The site on this aldehyde-activating protein from Alphaproteobacteria poses a problem of mixed chemistry. Aliphatic and aromatic side chains lie close to arginines, polar loops and exposed backbone, and any polar group that a binder shields from water needs a new partner. Every structure and every change in binding described here is computed, not measured.

Target sequence: MTRKAHCCCGACSIEVEGDPVLNAVCHCGNCKRRTGSAFGWSAYFADERVTARAGDFGLYEITGANPQQRWFCAACGTTLLWKADAWPARTGVAGGCFTEIPLPEPTATVSNNGRCAWLGLPGDWRTAL

Starting minibinder, 63 residues: QFNIENFESLEELVEYLEEMKKNIKNYKDKEEAKDSFSSYLEFAIAVIEKKDKELFERLLKLQ

The predicted pose of the binder on its target:
Amino acid sequence: MTRKAHCCCGACSIEVEGDPVLNAVCHCGNCKRRTGSAFGWSAYFADERVTARAGDFGLYEITGANPQQRWFCAACGTTLLWKADAWPARTGVAGGCFTEIPLPEPTATVSNNGRCAWLGLPGDWRTAL
Amino acid sequence: QFNIENFESLEELVEYLEEMKKNIKNYKDKEEAKDSFSSYLEFAIAVIEKKDKELFERLLKLQ
Repeated sequence: MTRKAHCCCGACSIEVEGDPVLNAVCHCGNCKRRTGSAFGWSAYFADERVTARAGDFGLYEITGANPQQRWFCAACGTTLLWKADAWPARTGVAGGCFTEIPLPEPTATVSNNGRCAWLGLPGDWRTAL
Repeated sequence: QFNIENFESLEELVEYLEEMKKNIKNYKDKEEAKDSFSSYLEFAIAVIEKKDKELFERLLKLQ
């Protein structure tokens, strides 16, 4: 199944084949700041499953314990995909940007020390620290 | 510094995460260490779940 994620303005997109190898919501500060929201939806695909990439991206580099390269639409600012040094053979994609053919429900929640106290999530999701 | 592909075996990866969790209170920035551990654990689960049932079960104990 081919899916396309795209930015707010539609100028940037990424196409993937199949389901993500990890489909999680993340409560860390960097994900909250990236989205301006209570968490980020982080879907990781094997690099060989990324079948197309289009548009004019800017790059933002995160340093520190979990280095990442984040690619955002140069026109509208949507962060669409990233690479993490911790898992170099995978590409992370903003799960909420798959609006035409949505991703399956996430299976995990991560960085839960940052979870907003008012946020309830399905109890059958895997929960790490 | 962590790179899931730099371990010589899946067992070494699991042992690293077991040791990291055991010592998380000793990290300079404990909150950053917890965030890192959470991500590394989920990456490892995604890699190992279909490859080694015993190692996968050890990872689940670290949740």

## Design 1: F2I, D35S, F37L

Binder F2, in the N-terminal loop, rests on target A86. In helix 2, D35 meets target C28 and S111, and F37 meets target L129. With these swaps, computed binding goes down sharply. No reliable pose emerges, so contacts cannot show which swap is responsible.

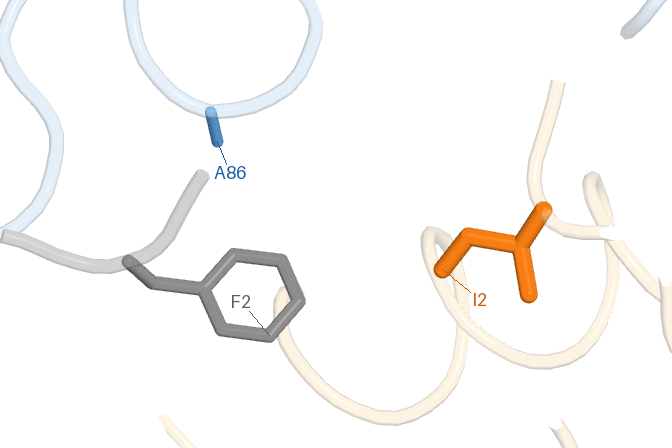
F2I beside target A86, overlaid on the starting pose, with the old side chain gray, the new one orange and target residues blue. Each close-up shows one of several predicted models, with close polar atoms joined by dashes; the text goes by what most predictions agree on, which may be fewer bonds.

## Design 2: E5P, E42D

Loop residue E5 touches target P88 and hydrogen-bonds to the A89 backbone. E42, in helix 2, lies across target L22, A108 and V110 and forms a salt bridge with R126. The design comes out far behind the start in the prediction, without a dependable placement. Proline cannot offer glutamate's side-chain bonding, and aspartate may be too short to span the patch.

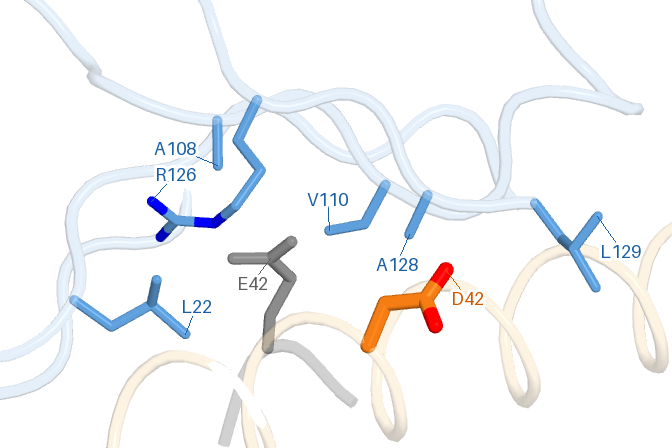
E42D overlaid on the starting pose, near target L22, A108, V110 and R126.

## Design 3: E5K, E32Y

Two binder glutamates change: E5, beside target P88 and A89, and E32 of helix 2, against target A65. Computed binding falls far below the start. The pose is uncertain, and either charge reversal or added bulk could be the cause.

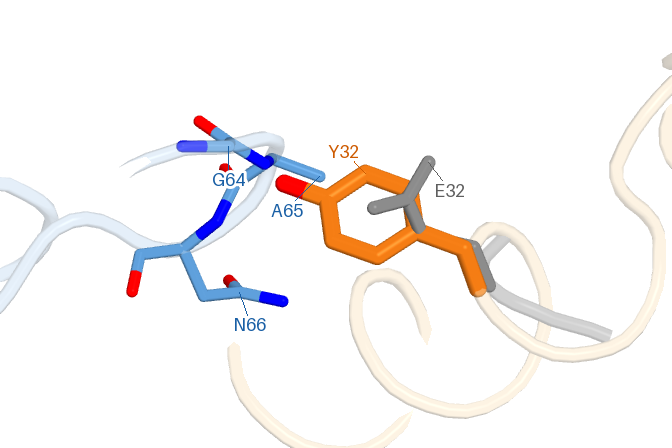
E32Y overlaid on the starting pose, near target G64, A65 and N66.

## Design 4: I4L, F43V

Loop residue I4 bonds backbone to backbone with target A86 and leans on W87. F43, in helix 2, sits among target L22, Y44, A86 and W87. The prediction puts this pair far behind the start and settles on no convincing pose. Valine may be too short for this hydrophobic pocket, though I4L could also contribute.

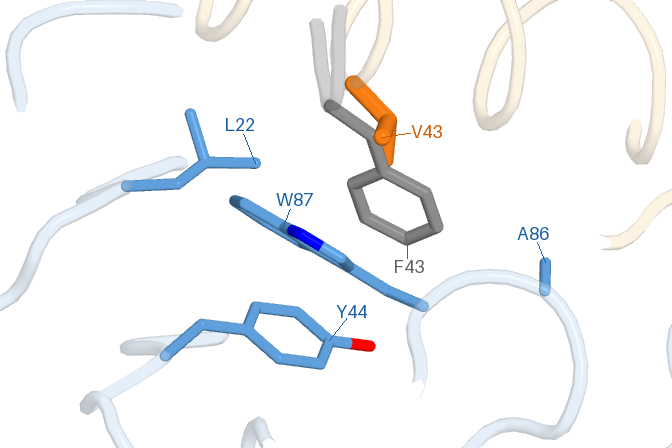
F43V among target L22, Y44, A86 and W87.

## Design 5: I24K, F43H

I24, in helix 1, only grazes target L129, while binder F43 occupies the pocket beside target W87. Computed binding goes down steeply from the start, and the binder's placement is unresolved. Histidine keeps a ring, but its polarity may suit these greasy neighbours poorly. Lysine might separately disturb the binder's fold.

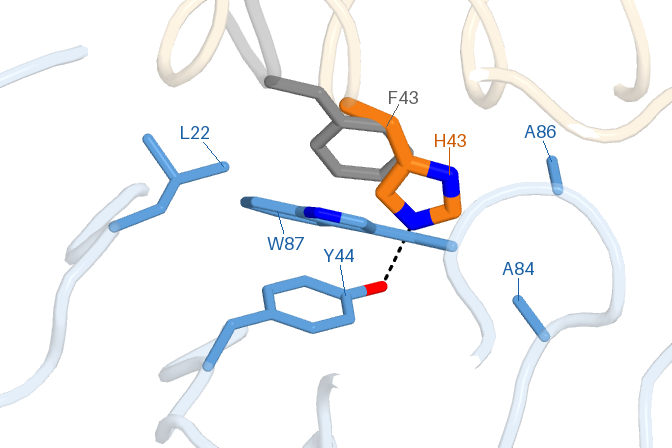
F43H with target L22, Y44, A86 and W87.

## Design 6: F43M, Q63L

The pocket residue F43 changes together with the binder's last residue, Q63, which lies against target R126. Computed binding goes up, making this the best design so far, and both swaps carry forward.

M43 keeps target A86 and W87 but gives up L22 and Y44, while L63 adds target A128. Binder Y40 trades a backbone hydrogen bond with target A65 for packing against N66. Methionine is longer than valine, less polar than histidine and more flexible than phenylalanine, which may ease its fit, but the gain could equally come from leucine.

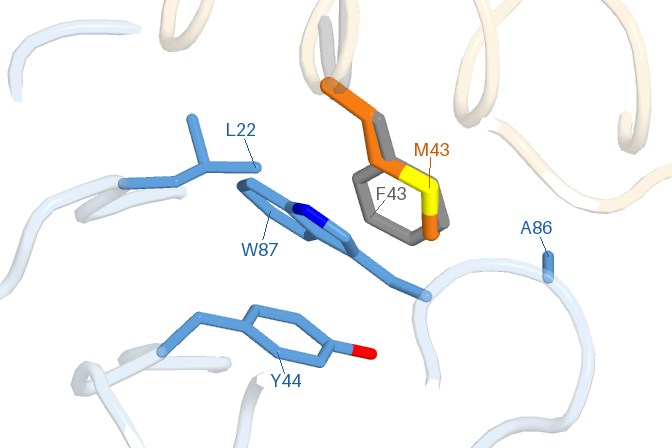
F43M with target L22, Y44, A86 and W87.

## Design 7: E42M, L60E

Binder E42 pairs with target R126 while covering nonpolar L22, A108 and V110. L60, in helix 3, merely brushes target R126. This design comes out ahead of design 6 in the prediction, and both swaps are kept.

M42 covers the same patch plus target R126 and A128, and binder E60 has no lasting contact. Binder E49 now supplies the salt bridge to target R126, and binder F56 also meets that arginine, although binder D35, F37 and S38 lose some packing. Plausibly, it pays to cover the patch without burying a charge and let another residue pair with the arginine.

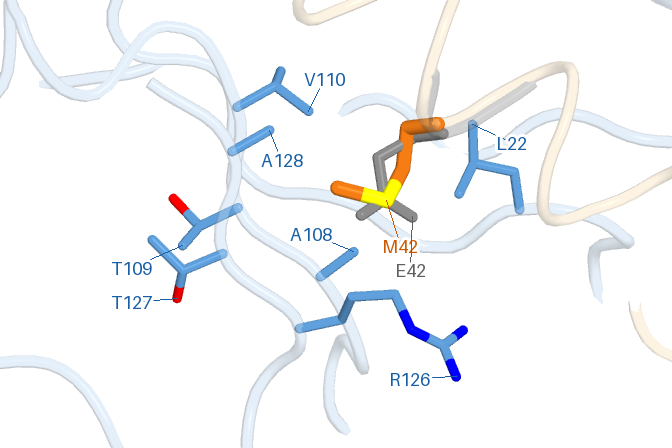
E42M with target L22, A108, V110, R126 and A128.

## Design 8: K34G, M42R, A46L

In helix 2, K34 skims target N113 and L129, M42 covers the patch around target V110, and A46 touches target W87. Relative to design 7, computed binding drops a long way, and no trustworthy pose remains. Each swap is suspect: glycine can loosen a helix, arginine brings positive charge near target R126, and leucine may crowd the tryptophan.

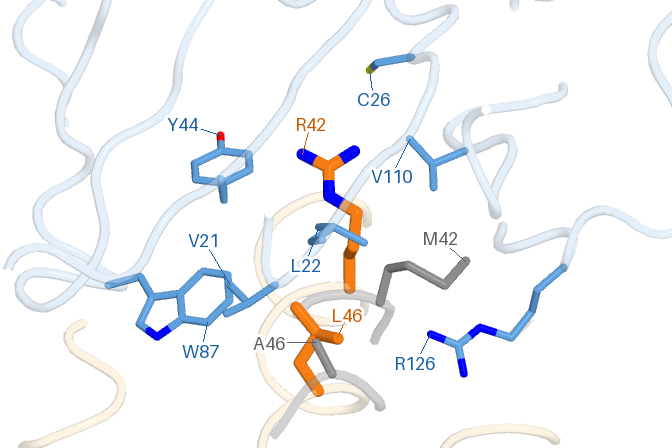
M42R and A46L with target L22, Y44, W87, V110 and R126.

## Design 9: K34T, Y40W, V47E

Along helix 2, K34 lightly touches target N113 and L129, Y40 hydrogen-bonds to target N66 and contacts A86, and V47 rests on target W87. The prediction places this design ahead of design 7, so all three swaps enter the best design so far.

E47 still lies against target W87, now hydrogen-bonding to it and forming a salt bridge with R90. W40 holds target N66, though both it and binder M43 lose target A86. Binder T34 stays peripheral. The glutamate's new polar partners are an attractive explanation, but its effect is not isolated.

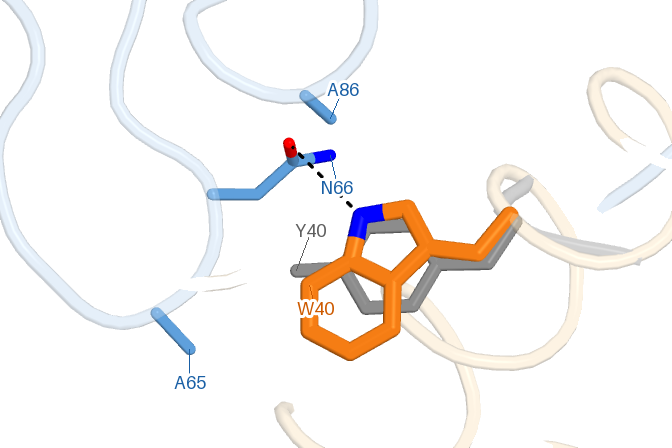
Y40W beside target A65, N66 and A86.

## Design 10: F2T, L63F

At the binder's two ends, F2 covers target A86 and L63 meets target R126 and A128. Computed binding goes down heavily from design 9. T2 scarcely reaches target A86, F63 adds target T127, and binder E5 and W40 lose their hydrogen bonds. A looser hold on the target's loops may outweigh the extra packing.

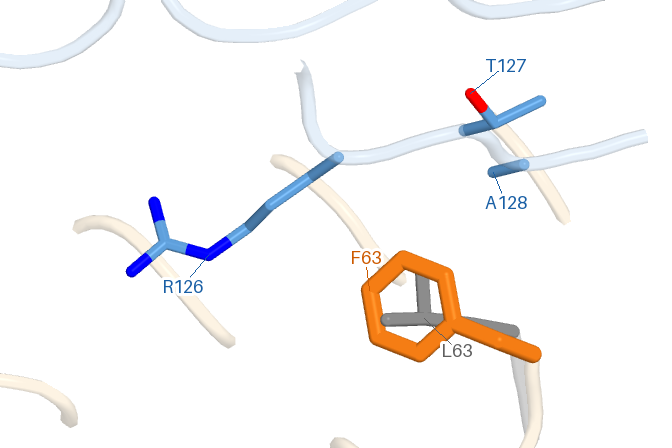
L63F beside target R126, T127 and A128.

## Design 11: I4V, D35R

Binder I4 holds target A86 and W87, while D35 touches target C28 and hydrogen-bonds to S111. The pair comes out behind design 9 in the prediction. Valine preserves the loop contacts, but R35 loses the bond to target S111, which makes it the likelier cause.

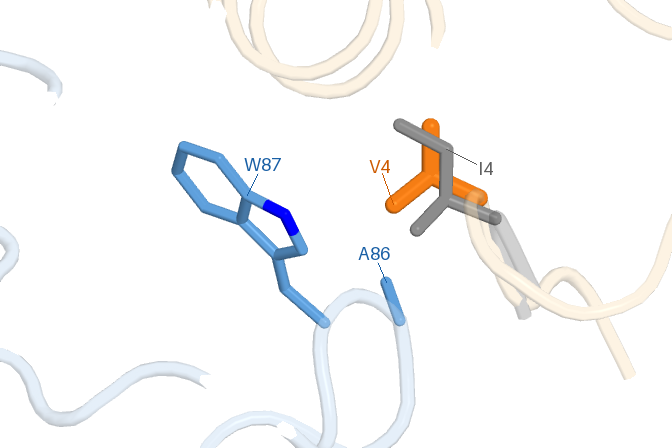
I4V beside target A86 and W87.

## Design 12: L41I, E60L, L63H

L41 in helix 2 grazes target A128, E60 grazes target R126, and L63 lies against both. Computed binding slips below that of design 9. Binder I41 and L60 remain marginal, while H63 bonds to the target T127 backbone and keeps A128 but leaves R126. The new bond may not repay the lost packing.

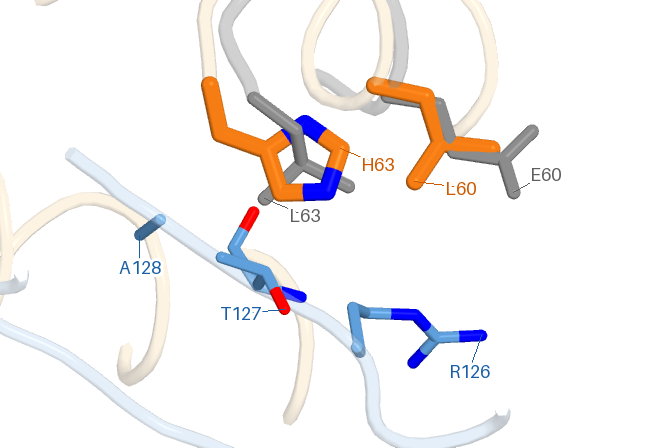
L63H and E60L with target R126, T127 and A128.

## Design 13: S39T, W40Q

In helix 2, S39 is just within reach of target N66 and V110, and W40 both packs against and bonds to target N66. Design 9 stays ahead in the prediction. Binder T39 remains marginal, and Q40 leaves target N66 for a hydrogen bond to W87. Binder N3, E5 and A46 also lose contacts. An aromatic ring at position 40, whether tyrosine or tryptophan, may seat the helix better.

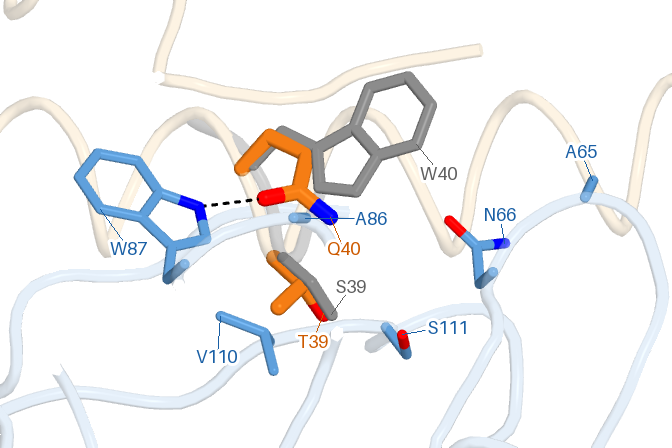
W40Q and S39T with target N66, W87 and V110.

## Design 14: I4L, E5R, L63Y

Binder I4 and E5 hold the target loop from A86 to A89, and L63 covers target R126 and A128. Computed binding ends up far below design 9. L4 keeps its backbone bond but loses target W87, R5 loses the bond to target A89, and Y63 loses target A128. Weakening both ends probably costs more than new hydrogen bonds from binder N3 and S38 return.

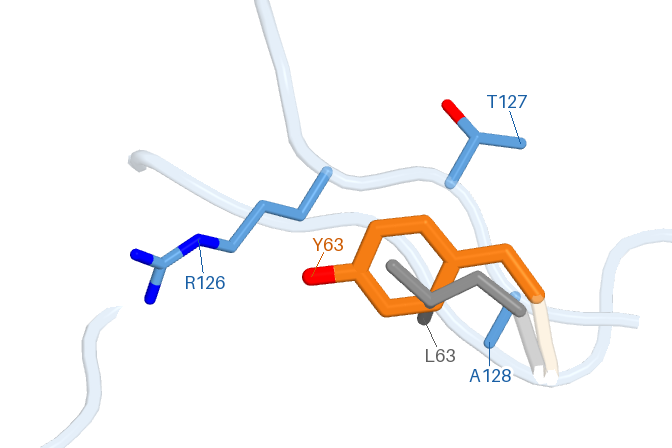
L63Y beside target R126, T127 and A128.

## Design 15: L41A, E49Q

In helix 2, L41 hardly contacts target A128, and E49 forms the salt bridge with target R126. This design comes out far behind design 9 in the prediction. A41 has no stable target contact, Q49 only brushes target V21, and the binder shifts so that its E31 and D35 pair with target R33. Losing the bridge may release the helix, or alanine may weaken the binder's core.

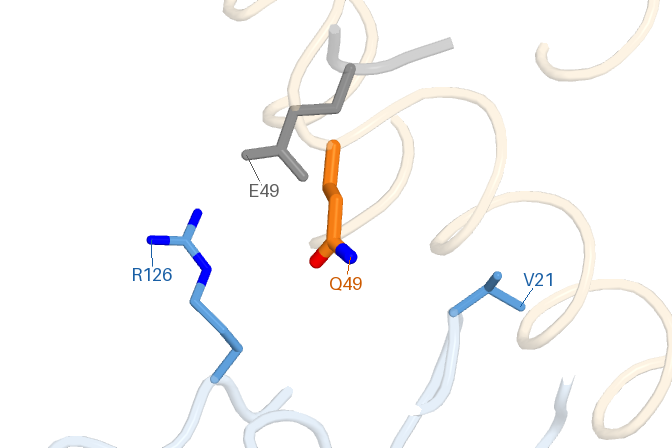
E49Q with target V21 and R126.

## Design 16: D35N, S39W, M42I

Binder D35 meets target C28 and S111, S39 skims target N66 and V110, and M42 covers the nonpolar patch. Against design 9, computed binding goes down. N35 keeps the bond to target S111 but loses C28, I42 retains methionine's partners, and W39 reaches a broad surface including target L22, C26 and Y44. The contacts do not readily explain the decline.

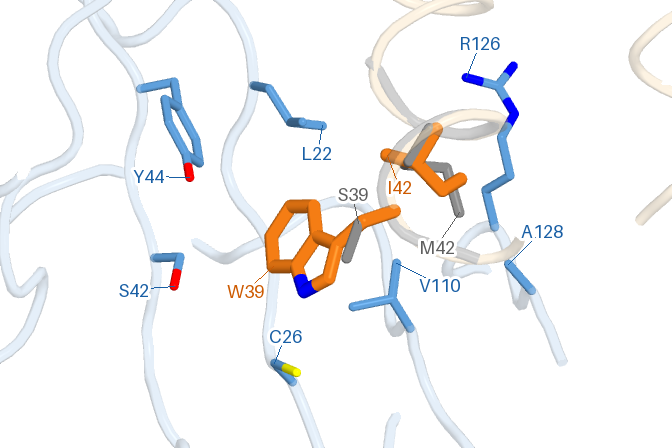
M42I and S39W with target L22, C26, Y44, V110 and R126.

## What the target asks of a binder

Design 9 is the best overall, far ahead of the start in the prediction. It carries K34T, Y40W, E42M, F43M, V47E, L60E and Q63L.

Final sequence: QFNIENFESLEELVEYLEEMKKNIKNYKDKEEATDSFSSWLMMAIAEIEKKDKELFERLEKLL

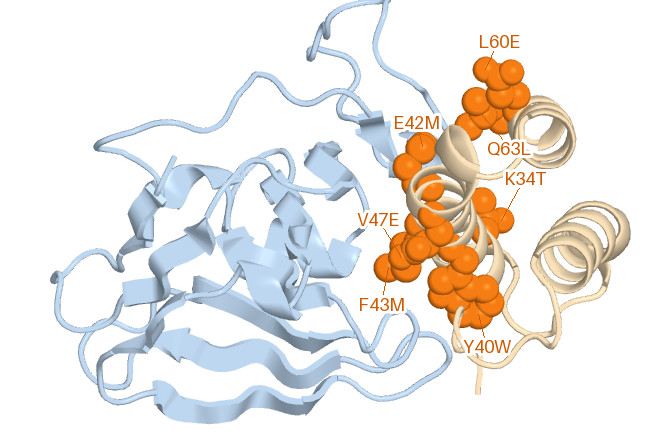
The whole final complex, with the target pale blue, the binder pale orange and side chains that differ from the start as orange spheres.

Because swaps always come in groups, preferences at single positions are inferences. The predictions favor flexible, nonpolar side chains at the centre of helix 2: M42 over target L22, A108 and V110, and M43 against target W87. Around these they favor acids with defined partners: E47 for target W87 and R90, E49 for target R126, and D35 for target S111. An aromatic residue at binder position 40 holds target N66. At the ends, binder F2 to E5 follow the target's A86 to A89 loop, and L63 covers target R126 and A128.

The predictions disfavor designs that disturb that N-terminal loop, put valine or histidine at 43, put aspartate or arginine at 42, neutralize E49, or place a ring at 63. Extra contact alone does not ensure higher computed binding.